Interviewer: The target is a DUF1828 domain-containing protein from Dolosigranulum pigrum, with this sequence: MTDEIISIRKLENTSPHFTVYELLTDRLNHINDHIVIYKVVNNQGQSYLEDDGWTLNELKMYGIKISGSVSERIYELLADHHVYRGFEQDNLYTGICSEDEIGDEVTSLLDVISSIYKEFLE

The starting binder is a nanobody, with this sequence: QGQLVESGGGLVQPGGSLRLSCADAGDTFSYSSYAWYRQAPGKERELVARIKPNGKTGYADFVKGRFTISRDNAKSTLYLQMNSLKPEDTAMYYCARREFFPGGKRYWGQGTRVTVSA

A model of the two together, with the target as the first chain:
């Protein structure tokens, strides 16, 4: 795991389809809490990372509407980092990757999350 | 598929309290994120409170410390404690569960009605 990960916790679950790991990172958000992301591993050993919708929904809970120029700016940031936005949950997620690629994907996801917090909540 | 069942709504006086419950019959409670949403007549559904699998919570500004979300993993039950209720809190309240899949899906309960009036 990369230097950016402080701790990893396997989430207790009974699903036969995937395993979820909670990754506590050394990056701080706009209120100085550690940013948490998740690694999701399927039965074939393929992985992706996501933020469980926390980032974009934080903007919404502060009353920021994600439309017009705000939406356009967010998509620019996401595209620059190869991160995607889920349609229903507004989760930010990476593409499928191998364990060898995880470190780079952690950095990419955290960079875009940090950029969003800095641009819209600071 | 999985069933979310809300309960605990009702009619209450301004300043009163209610505790909403949401039972999740599935086996996935301990790794799922949960939220409470509400929808007043003629308005869009809005996020009220949310809770991560690790217990970290988030709240909309309009609740201002009046509401508390919690989870009991042993009972697979989500709660919303609502204190100092105001008429503008009148709405259908829905619990929602998210599963970790690419693209993300949200599952909704049928809702429980909260009415705050003199």
């Amino acid at each position: 795991m990369t230097d950016e990960i402080i701790s990893i916790r396997k989430l207790e679950n009974t699903s036969p389809h995937f395993t979820v790991y909670e990754l506590l990172t050394d990056r701080l958000n706009h209120i100085n809490d550690h940013i948490v992301i998740y690694k999701v591993v399927n039965n074939q050993g393929q992985s992706y990372l996501e933020d469980d919708g926390w980032t974009l929904n934080e903007l919404k809970m502060y009353g920021i509407k994600i439309s017009g120029s705000v939406s356009e700016r967010i998509y620019e940031l996401l595209a620059d980092h190869h991160v995607y936005r889920g349609f229903e949950q507004d989760n930010l997620y990476t593409g499928i990757c191998s364990e060898d690629e995880i470190g780079d994907e952690v950095t990419s996801l955290l960079d875009v999350i940090s950029s969003i917090y800095k641009e819209f909540l600071e | 598929q999985g069933q979310l069942v809300e309960s605990g709504g009702g009619l209450v006086q301004p300043g009163g309290s209610l505790r909403l419950s949401c039972a999740d019959a599935g086996d996935t409670f301990s790794y799922s994120s949960y939220a409470w949403y509400r929808q007043a007549p003629g308005k869009e559904r809005e996020l009220v409170a949310r809770i991560k699998p690790n217990g970290k919570t988030g709240y909309a500004d309009f609740v201002k410390g009046r509401f508390t979300i919690s989870r009991d993993n042993a009972k697979s039950t989500l709660y919303l404690q609502m204190n100092s209720l105001k008429p503008e809190d009148t709405a259908m309240y829905y619990c929602a569960r998210r599963e970790f899949f690419p693209g993300g899906k949200r599952y909704w309960g049928q809702g429980t009605r909260v009415t705050v009036s003199a």

How does it sit on the target?

Designer: All structures and binding effects here are computed predictions, not experimental measurements. Numbering runs sequentially along each chain, with no antibody scheme.

In the binder's CDR3, Phe100 lies on the target's strands against Phe18, Val20, Tyr38 and Val40. Binder Arg98 forms salt bridges with target Glu50 and Asp52, while binder Arg106 meets the target loop at Glu88 and Gln89. CDR2 Arg50 and framework Leu47 rest against the target's helical Asn57 and Met61, and CDR1 Tyr31 covers the target loop from Leu11 to Asn13.

Interviewer: What happens in the first trial, with R50G, F100N and R106S?

Designer: Together they are expected to reduce affinity sharply. They remove an arginine from the target's helix, an aromatic ring from its strands and hydrogen-bonding groups from beside its Gln89. The variant cannot be placed reliably, so its contacts are unknown, and no single mutation can be blamed. The start remains the running best.

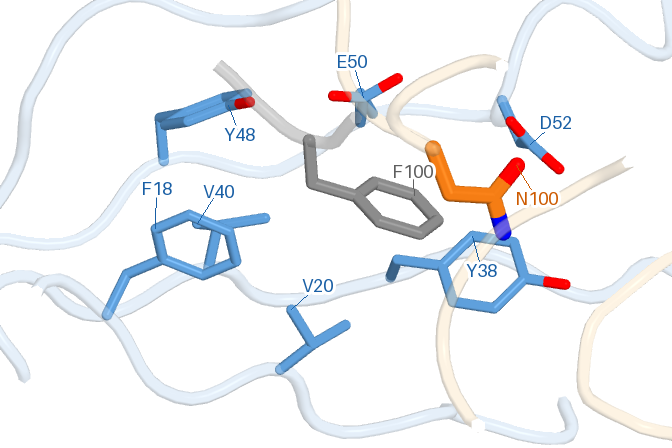
F100N, overlaid on the earlier pose near target Phe18, Val20 and Tyr38, with the old side chain gray, the new one orange and target residues blue. These views use one predicted model apiece and draw its polar contacts as dashes; some don't hold up in repeat predictions, and the text doesn't count them.

Interviewer: What about F101G?

Designer: This is expected to enhance affinity, and it becomes the running best. Binder Phe101 bonds to target Tyr48 through its backbone, which glycine also does. Binder Pro102 gains contact with target Phe18 and binder Gly104 bonds to target Gln89, though one bond to target Glu88 goes. Glycine may let the loop settle more comfortably.

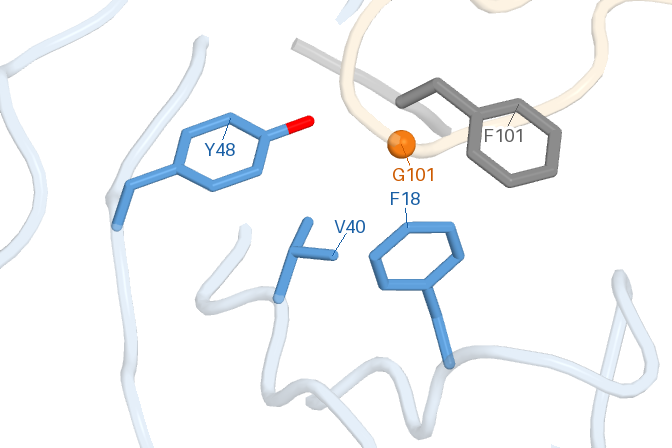
F101G beside target Phe18, Val40 and Tyr48.

Interviewer: And F100K, next door?

Designer: A large reduction in affinity is expected. Lysine reaches the same target residues as the ring, Val20, Tyr38, Glu50 and Asp52, and even adds a salt bridge to Asp52. That probably cannot repay the cost of putting a charged, flexible chain where a broad nonpolar face fits. Phe100 stays.

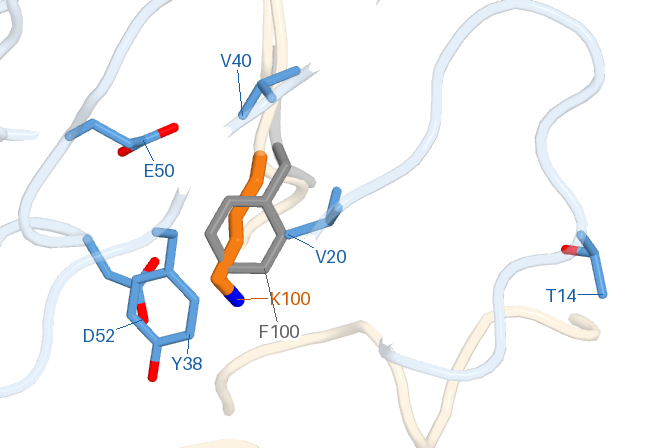
F100K among target Val20, Tyr38, Glu50 and Asp52.

Interviewer: How does S33V fare?

Designer: It is expected to reduce affinity, so serine is kept. Binder Ser33 hydrogen-bonds to target Asp52, whereas valine only presses against target Asp52 and Trp54. Covering a carboxylate while taking away its polar partner is the likely cost.

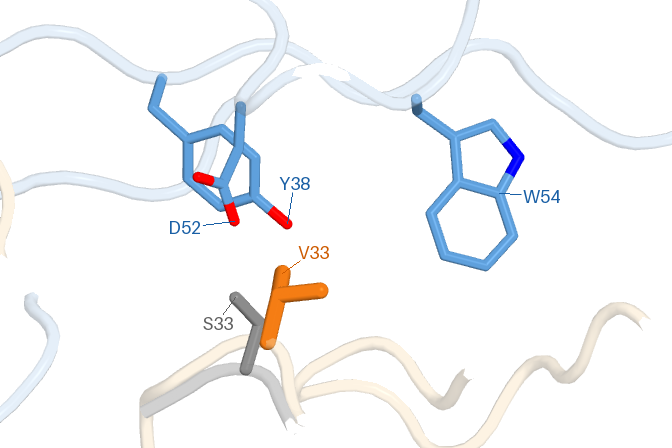
S33V near target Tyr38, Asp52 and Trp54.

Interviewer: What does K56H do?

Designer: Predicted affinity is essentially unchanged. The lysine's salt bridge to target Asp33 gives way to a glancing histidine contact with target Trp54, suggesting that this bridge contributes little. The running best keeps Lys56.

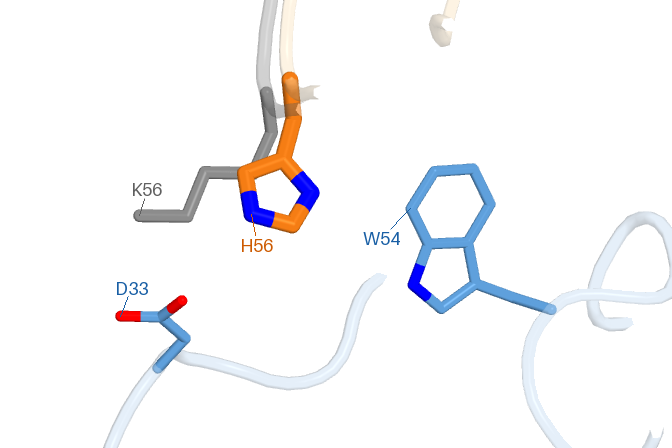
K56H with target Asp33 and Trp54.

Interviewer: Suppose CDR2 takes R50Q, P53V and G58W together?

Designer: That is expected to reduce affinity greatly, and none is kept. Binder Gln50 bonds to target Asn57 but lacks arginine's contacts with target Trp54, Glu58 and Met61. Binder Val53 meets target Tyr38 and Asp52 instead of Leu11, and the bulky new tryptophan leans on target Lys60 and Met61. The nanobody shifts, and its Leu47 leaves the helix. The three effects cannot be separated.

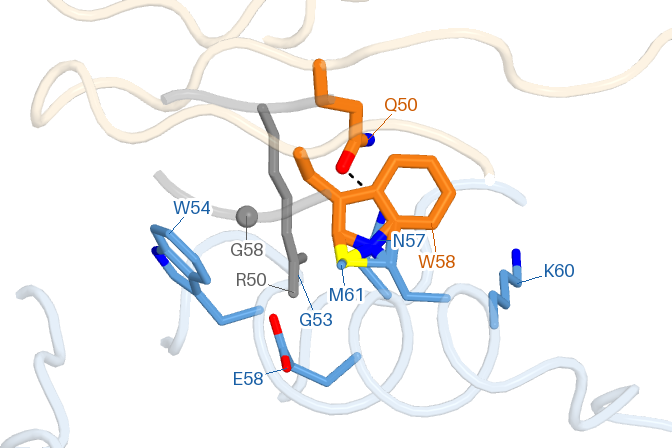
R50Q and G58W beside target Trp54, Asn57, Glu58, Lys60 and Met61.

Interviewer: How about Y31S, S32H and R98Y?

Designer: The combination is expected to enhance affinity, and all three join F101G in the running best. Binder Ser31 keeps contact with target Leu11 and bonds to the backbone of target Glu12, while binder His32 just grazes target Thr14. Binder Tyr98 gives up arginine's salt bridges but lies against target Glu50 and Asp52, hydrogen-bonding to Glu50 and Asn91. Binder Lys52 now pairs with target Asp52, perhaps compensating for the missing charge. The credit belongs to the set.

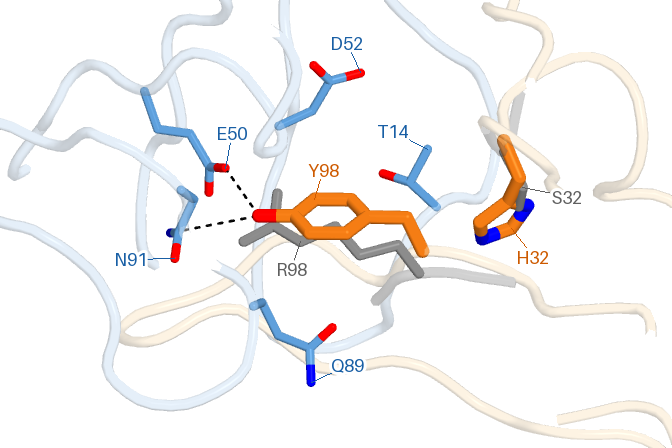
R98Y and S32H with target Thr14, Glu50, Asp52 and Asn91.

Interviewer: What follows from S31G?

Designer: Affinity is expected to hold steady. Glycine loses the contact with target Leu11 but bonds to the backbone of target Glu12 through its own backbone. The serine side chain therefore seems dispensable, though it stays in the running best.

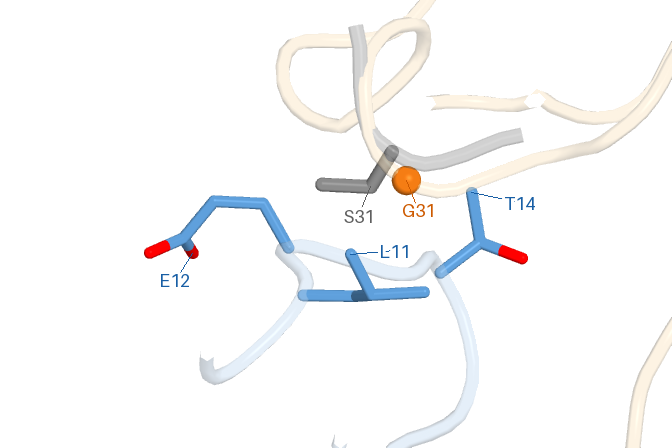
S31G beside target Leu11, Glu12 and Thr14.

Interviewer: And G103Y?

Designer: No real change in affinity is predicted, and glycine remains. It only brushes target Gly86, Gln89 and Asn91, and tyrosine finds no lasting partner. Hydrogen bonds to target Gln89 are reshuffled elsewhere in CDR3, but the added ring apparently contributes nothing.

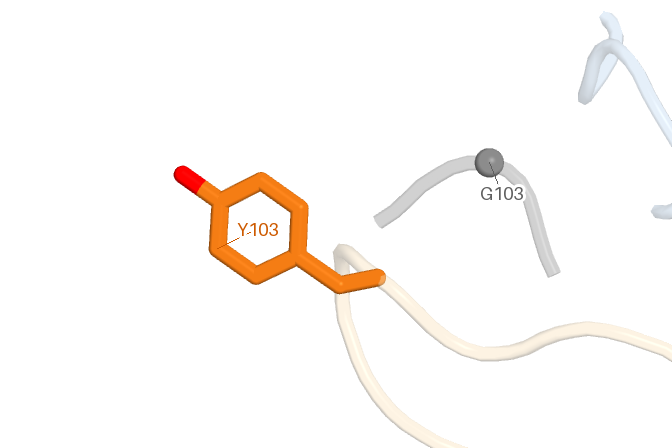
G103Y, with the old binder overlaid on the new pose and no target residue near enough to draw.

Interviewer: What is the effect of K52V?

Designer: The mutation is expected to reduce affinity and is set aside. Valine preserves lysine's contact with target Trp54 but cannot make its salt bridge to target Asp52. Positive charge seems useful beside this acidic patch.

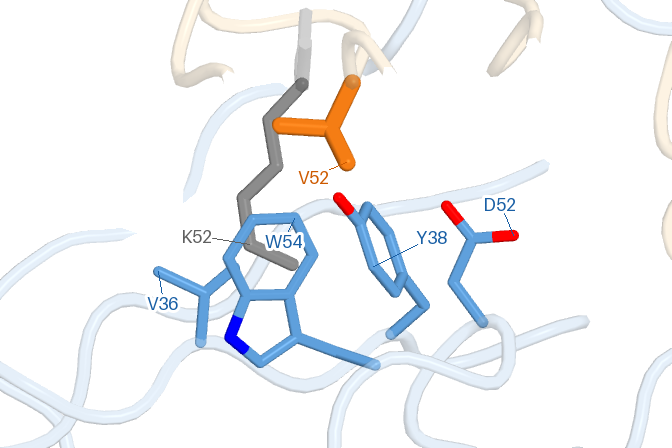
K52V near target Val36, Tyr38, Asp52 and Trp54.

Interviewer: What about S31Y, Y98H and G101I together?

Designer: Expected affinity stays level, so the running best stands. Binder Tyr31 spreads over the target's Leu11 loop, Phe18 and Val20. Binder His98 keeps a hydrogen bond to target Glu50, and binder Ile101 keeps the backbone bond to target Tyr48. Gains and losses may cancel, but in this combination neither Ser31 nor Gly101 is essential to the binder.

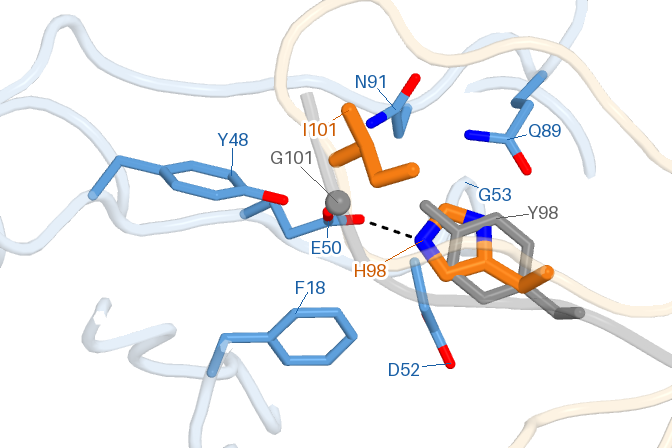
Y98H and G101I with target Phe18, Tyr48, Glu50, Asp52 and Gln89.

Interviewer: How does K52Y compare?

Designer: It is expected to reduce affinity relative to the running best, so lysine stays. Tyrosine lies against target Asp52 and Trp54 without a salt bridge, and binder Arg50 moves from Trp54 to Asp52. Both uncharged replacements fall short despite their different sizes, which supports a role for charge.

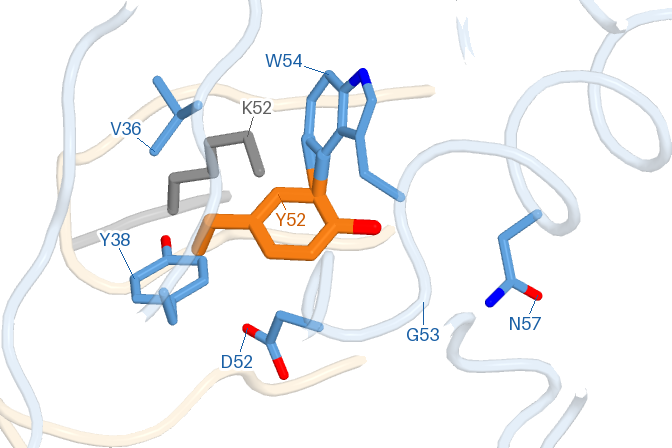
K52Y among target Tyr38, Asp52, Trp54 and Asn57.

Interviewer: And Y59F?

Designer: This is predicted to leave affinity about where it is, and it is not carried forward. Either ring only skims target Met61, so the hydroxyl appears to have little to do at the interface.

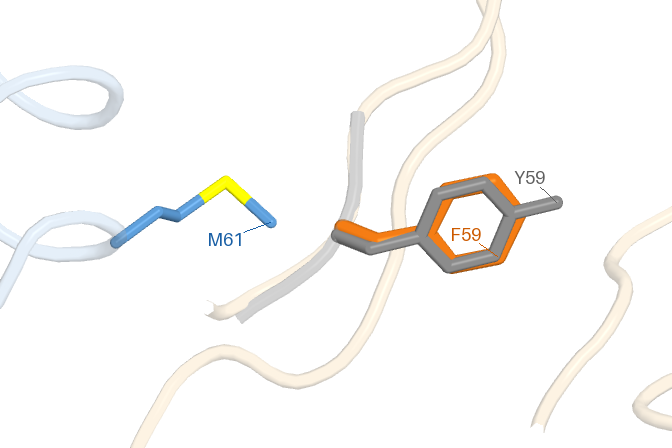
Y59F beside target Met61.

Interviewer: What does R106I bring?

Designer: It is expected to enhance affinity and enters the running best. Arginine contacts and hydrogen-bonds to target Gln89, while isoleucine rests against both Glu88 and Gln89. Polar residues have nonpolar carbons too, and a compact hydrophobic side chain may cover them well. Meanwhile, binder Arg50 trades its bond to the backbone of target Trp54 for a hydrogen bond and salt bridge with target Asp52, so the benefit may not be wholly local.

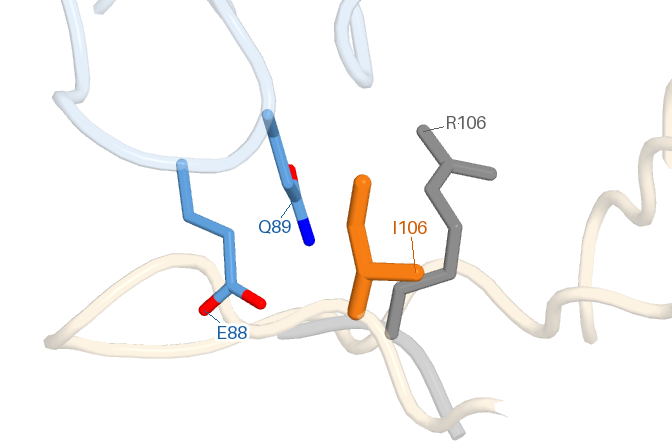
R106I with target Glu88 and Gln89.

Interviewer: What happens with R50I?

Designer: Here isoleucine is expected to reduce affinity. It touches target Trp54 and Met61 but loses arginine's salt bridge to target Asp52 and its bonds to the backbones of Asp52 and Gly53. The binder's Ala60 and Asp61 also lose packing against the helix. Nonpolar contact alone seems unable to replace that network, and Arg50 is retained.

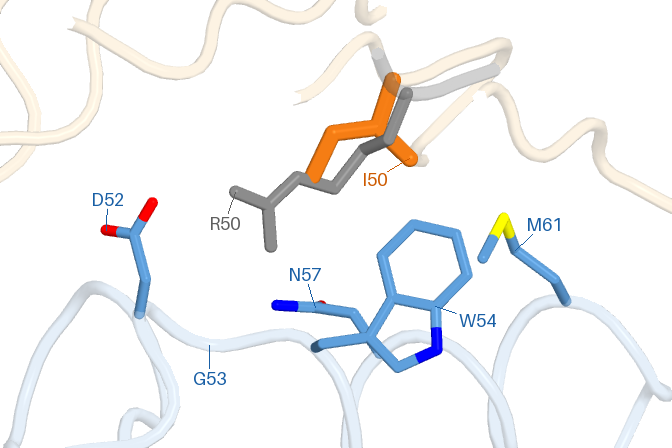
R50I near target Asp52, Gly53, Trp54 and Met61.

Interviewer: How about G103D?

Designer: The modelled effect on affinity is neutral, so glycine stays. It has no stable partner in the running best, and aspartate merely grazes target Phe87. Neighbouring binder residues gain contacts with target Glu50, Asn91 and Tyr93, but these bring no evident benefit.

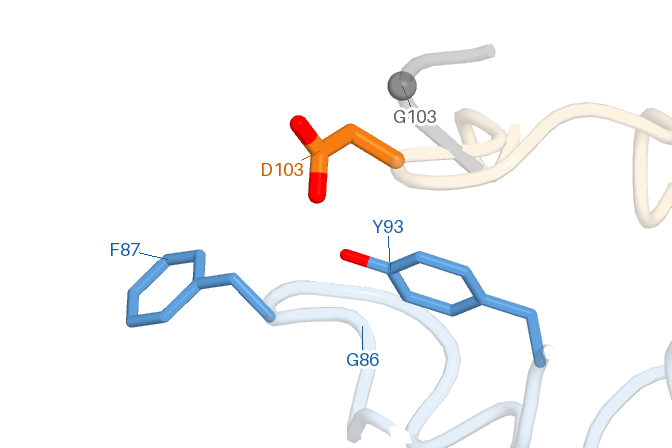
G103D beside target Gly86, Phe87 and Tyr93.

Interviewer: And K52R, Y98R and G103D in one trial?

Designer: Affinity is expected to be much the same, and none is adopted. Binder Arg52 keeps its charge and the contact with target Trp54, adding target Val36 and Tyr38. Binder Arg98 exchanges tyrosine's bond to target Asn57 for bonds to target Asp52 and Gln89, and binder Asp103 has no steady partner. The binder's Arg98 gains a salt bridge to target Asp52 as its Arg50 loses one, so the arginines may simply trade roles.

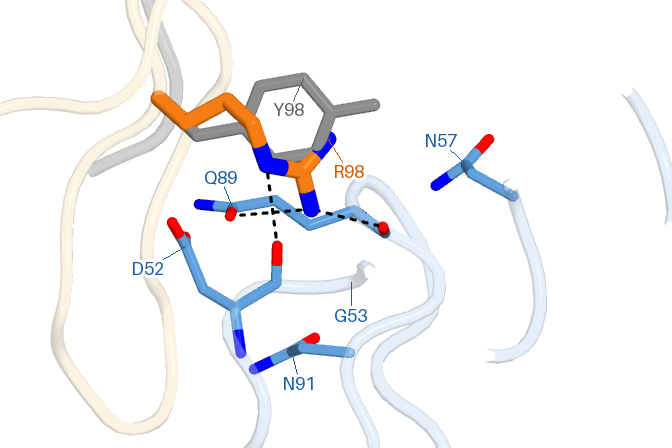
Y98R among target Asp52, Asn57, Gln89 and Asn91.

Interviewer: Which design is best overall?

Designer: The one carrying Y31S, S32H, R98Y, F101G and R106I. Together these are expected to enhance affinity greatly over the start, and the interface is modelled with confidence. Its sequence is: QGQLVESGGGLVQPGGSLRLSCADAGDTFSSHSYAWYRQAPGKERELVARIKPNGKTGYADFVKGRFTISRDNAKSTLYLQMNSLKPEDTAMYYCARYEFGPGGKIYWGQGTRVTVSA

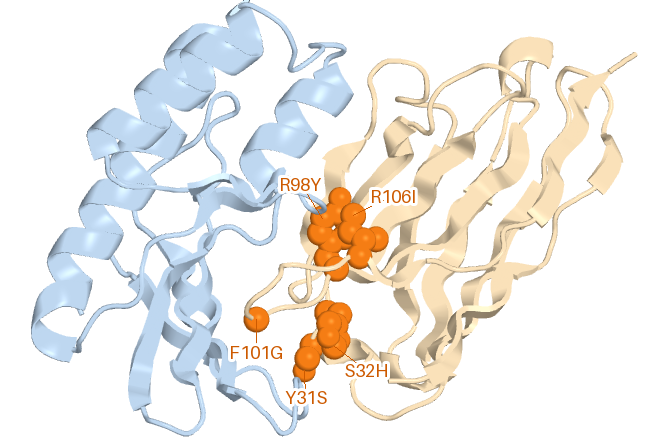
The whole final complex, with the target pale blue, the binder pale orange and side chains that differ from the start as orange spheres.

Interviewer: What does this target want from a binder?

Designer: The predictions favor a nonpolar ring at binder position 100, covering target Val20, Tyr38 and Val40. Around target Asp52 and Trp54 they favor polar partners on the binder: a small hydrogen-bond donor at 33, arginine at 50 and a positive side chain at 52. Isoleucine at binder position 106 suits the target's Glu88 and Gln89.

Binder position 101 bonds through its backbone, and glycine is preferred there over phenylalanine. The binder's Ser31, His32 and Tyr98 are favored as a group, although 31 and 98 accept alternatives, and the changes tried at 56, 59 and 103 matter little. The predictions argue against lysine in place of binder Phe100, and against trading the polar contacts near target Asp52 for packing alone.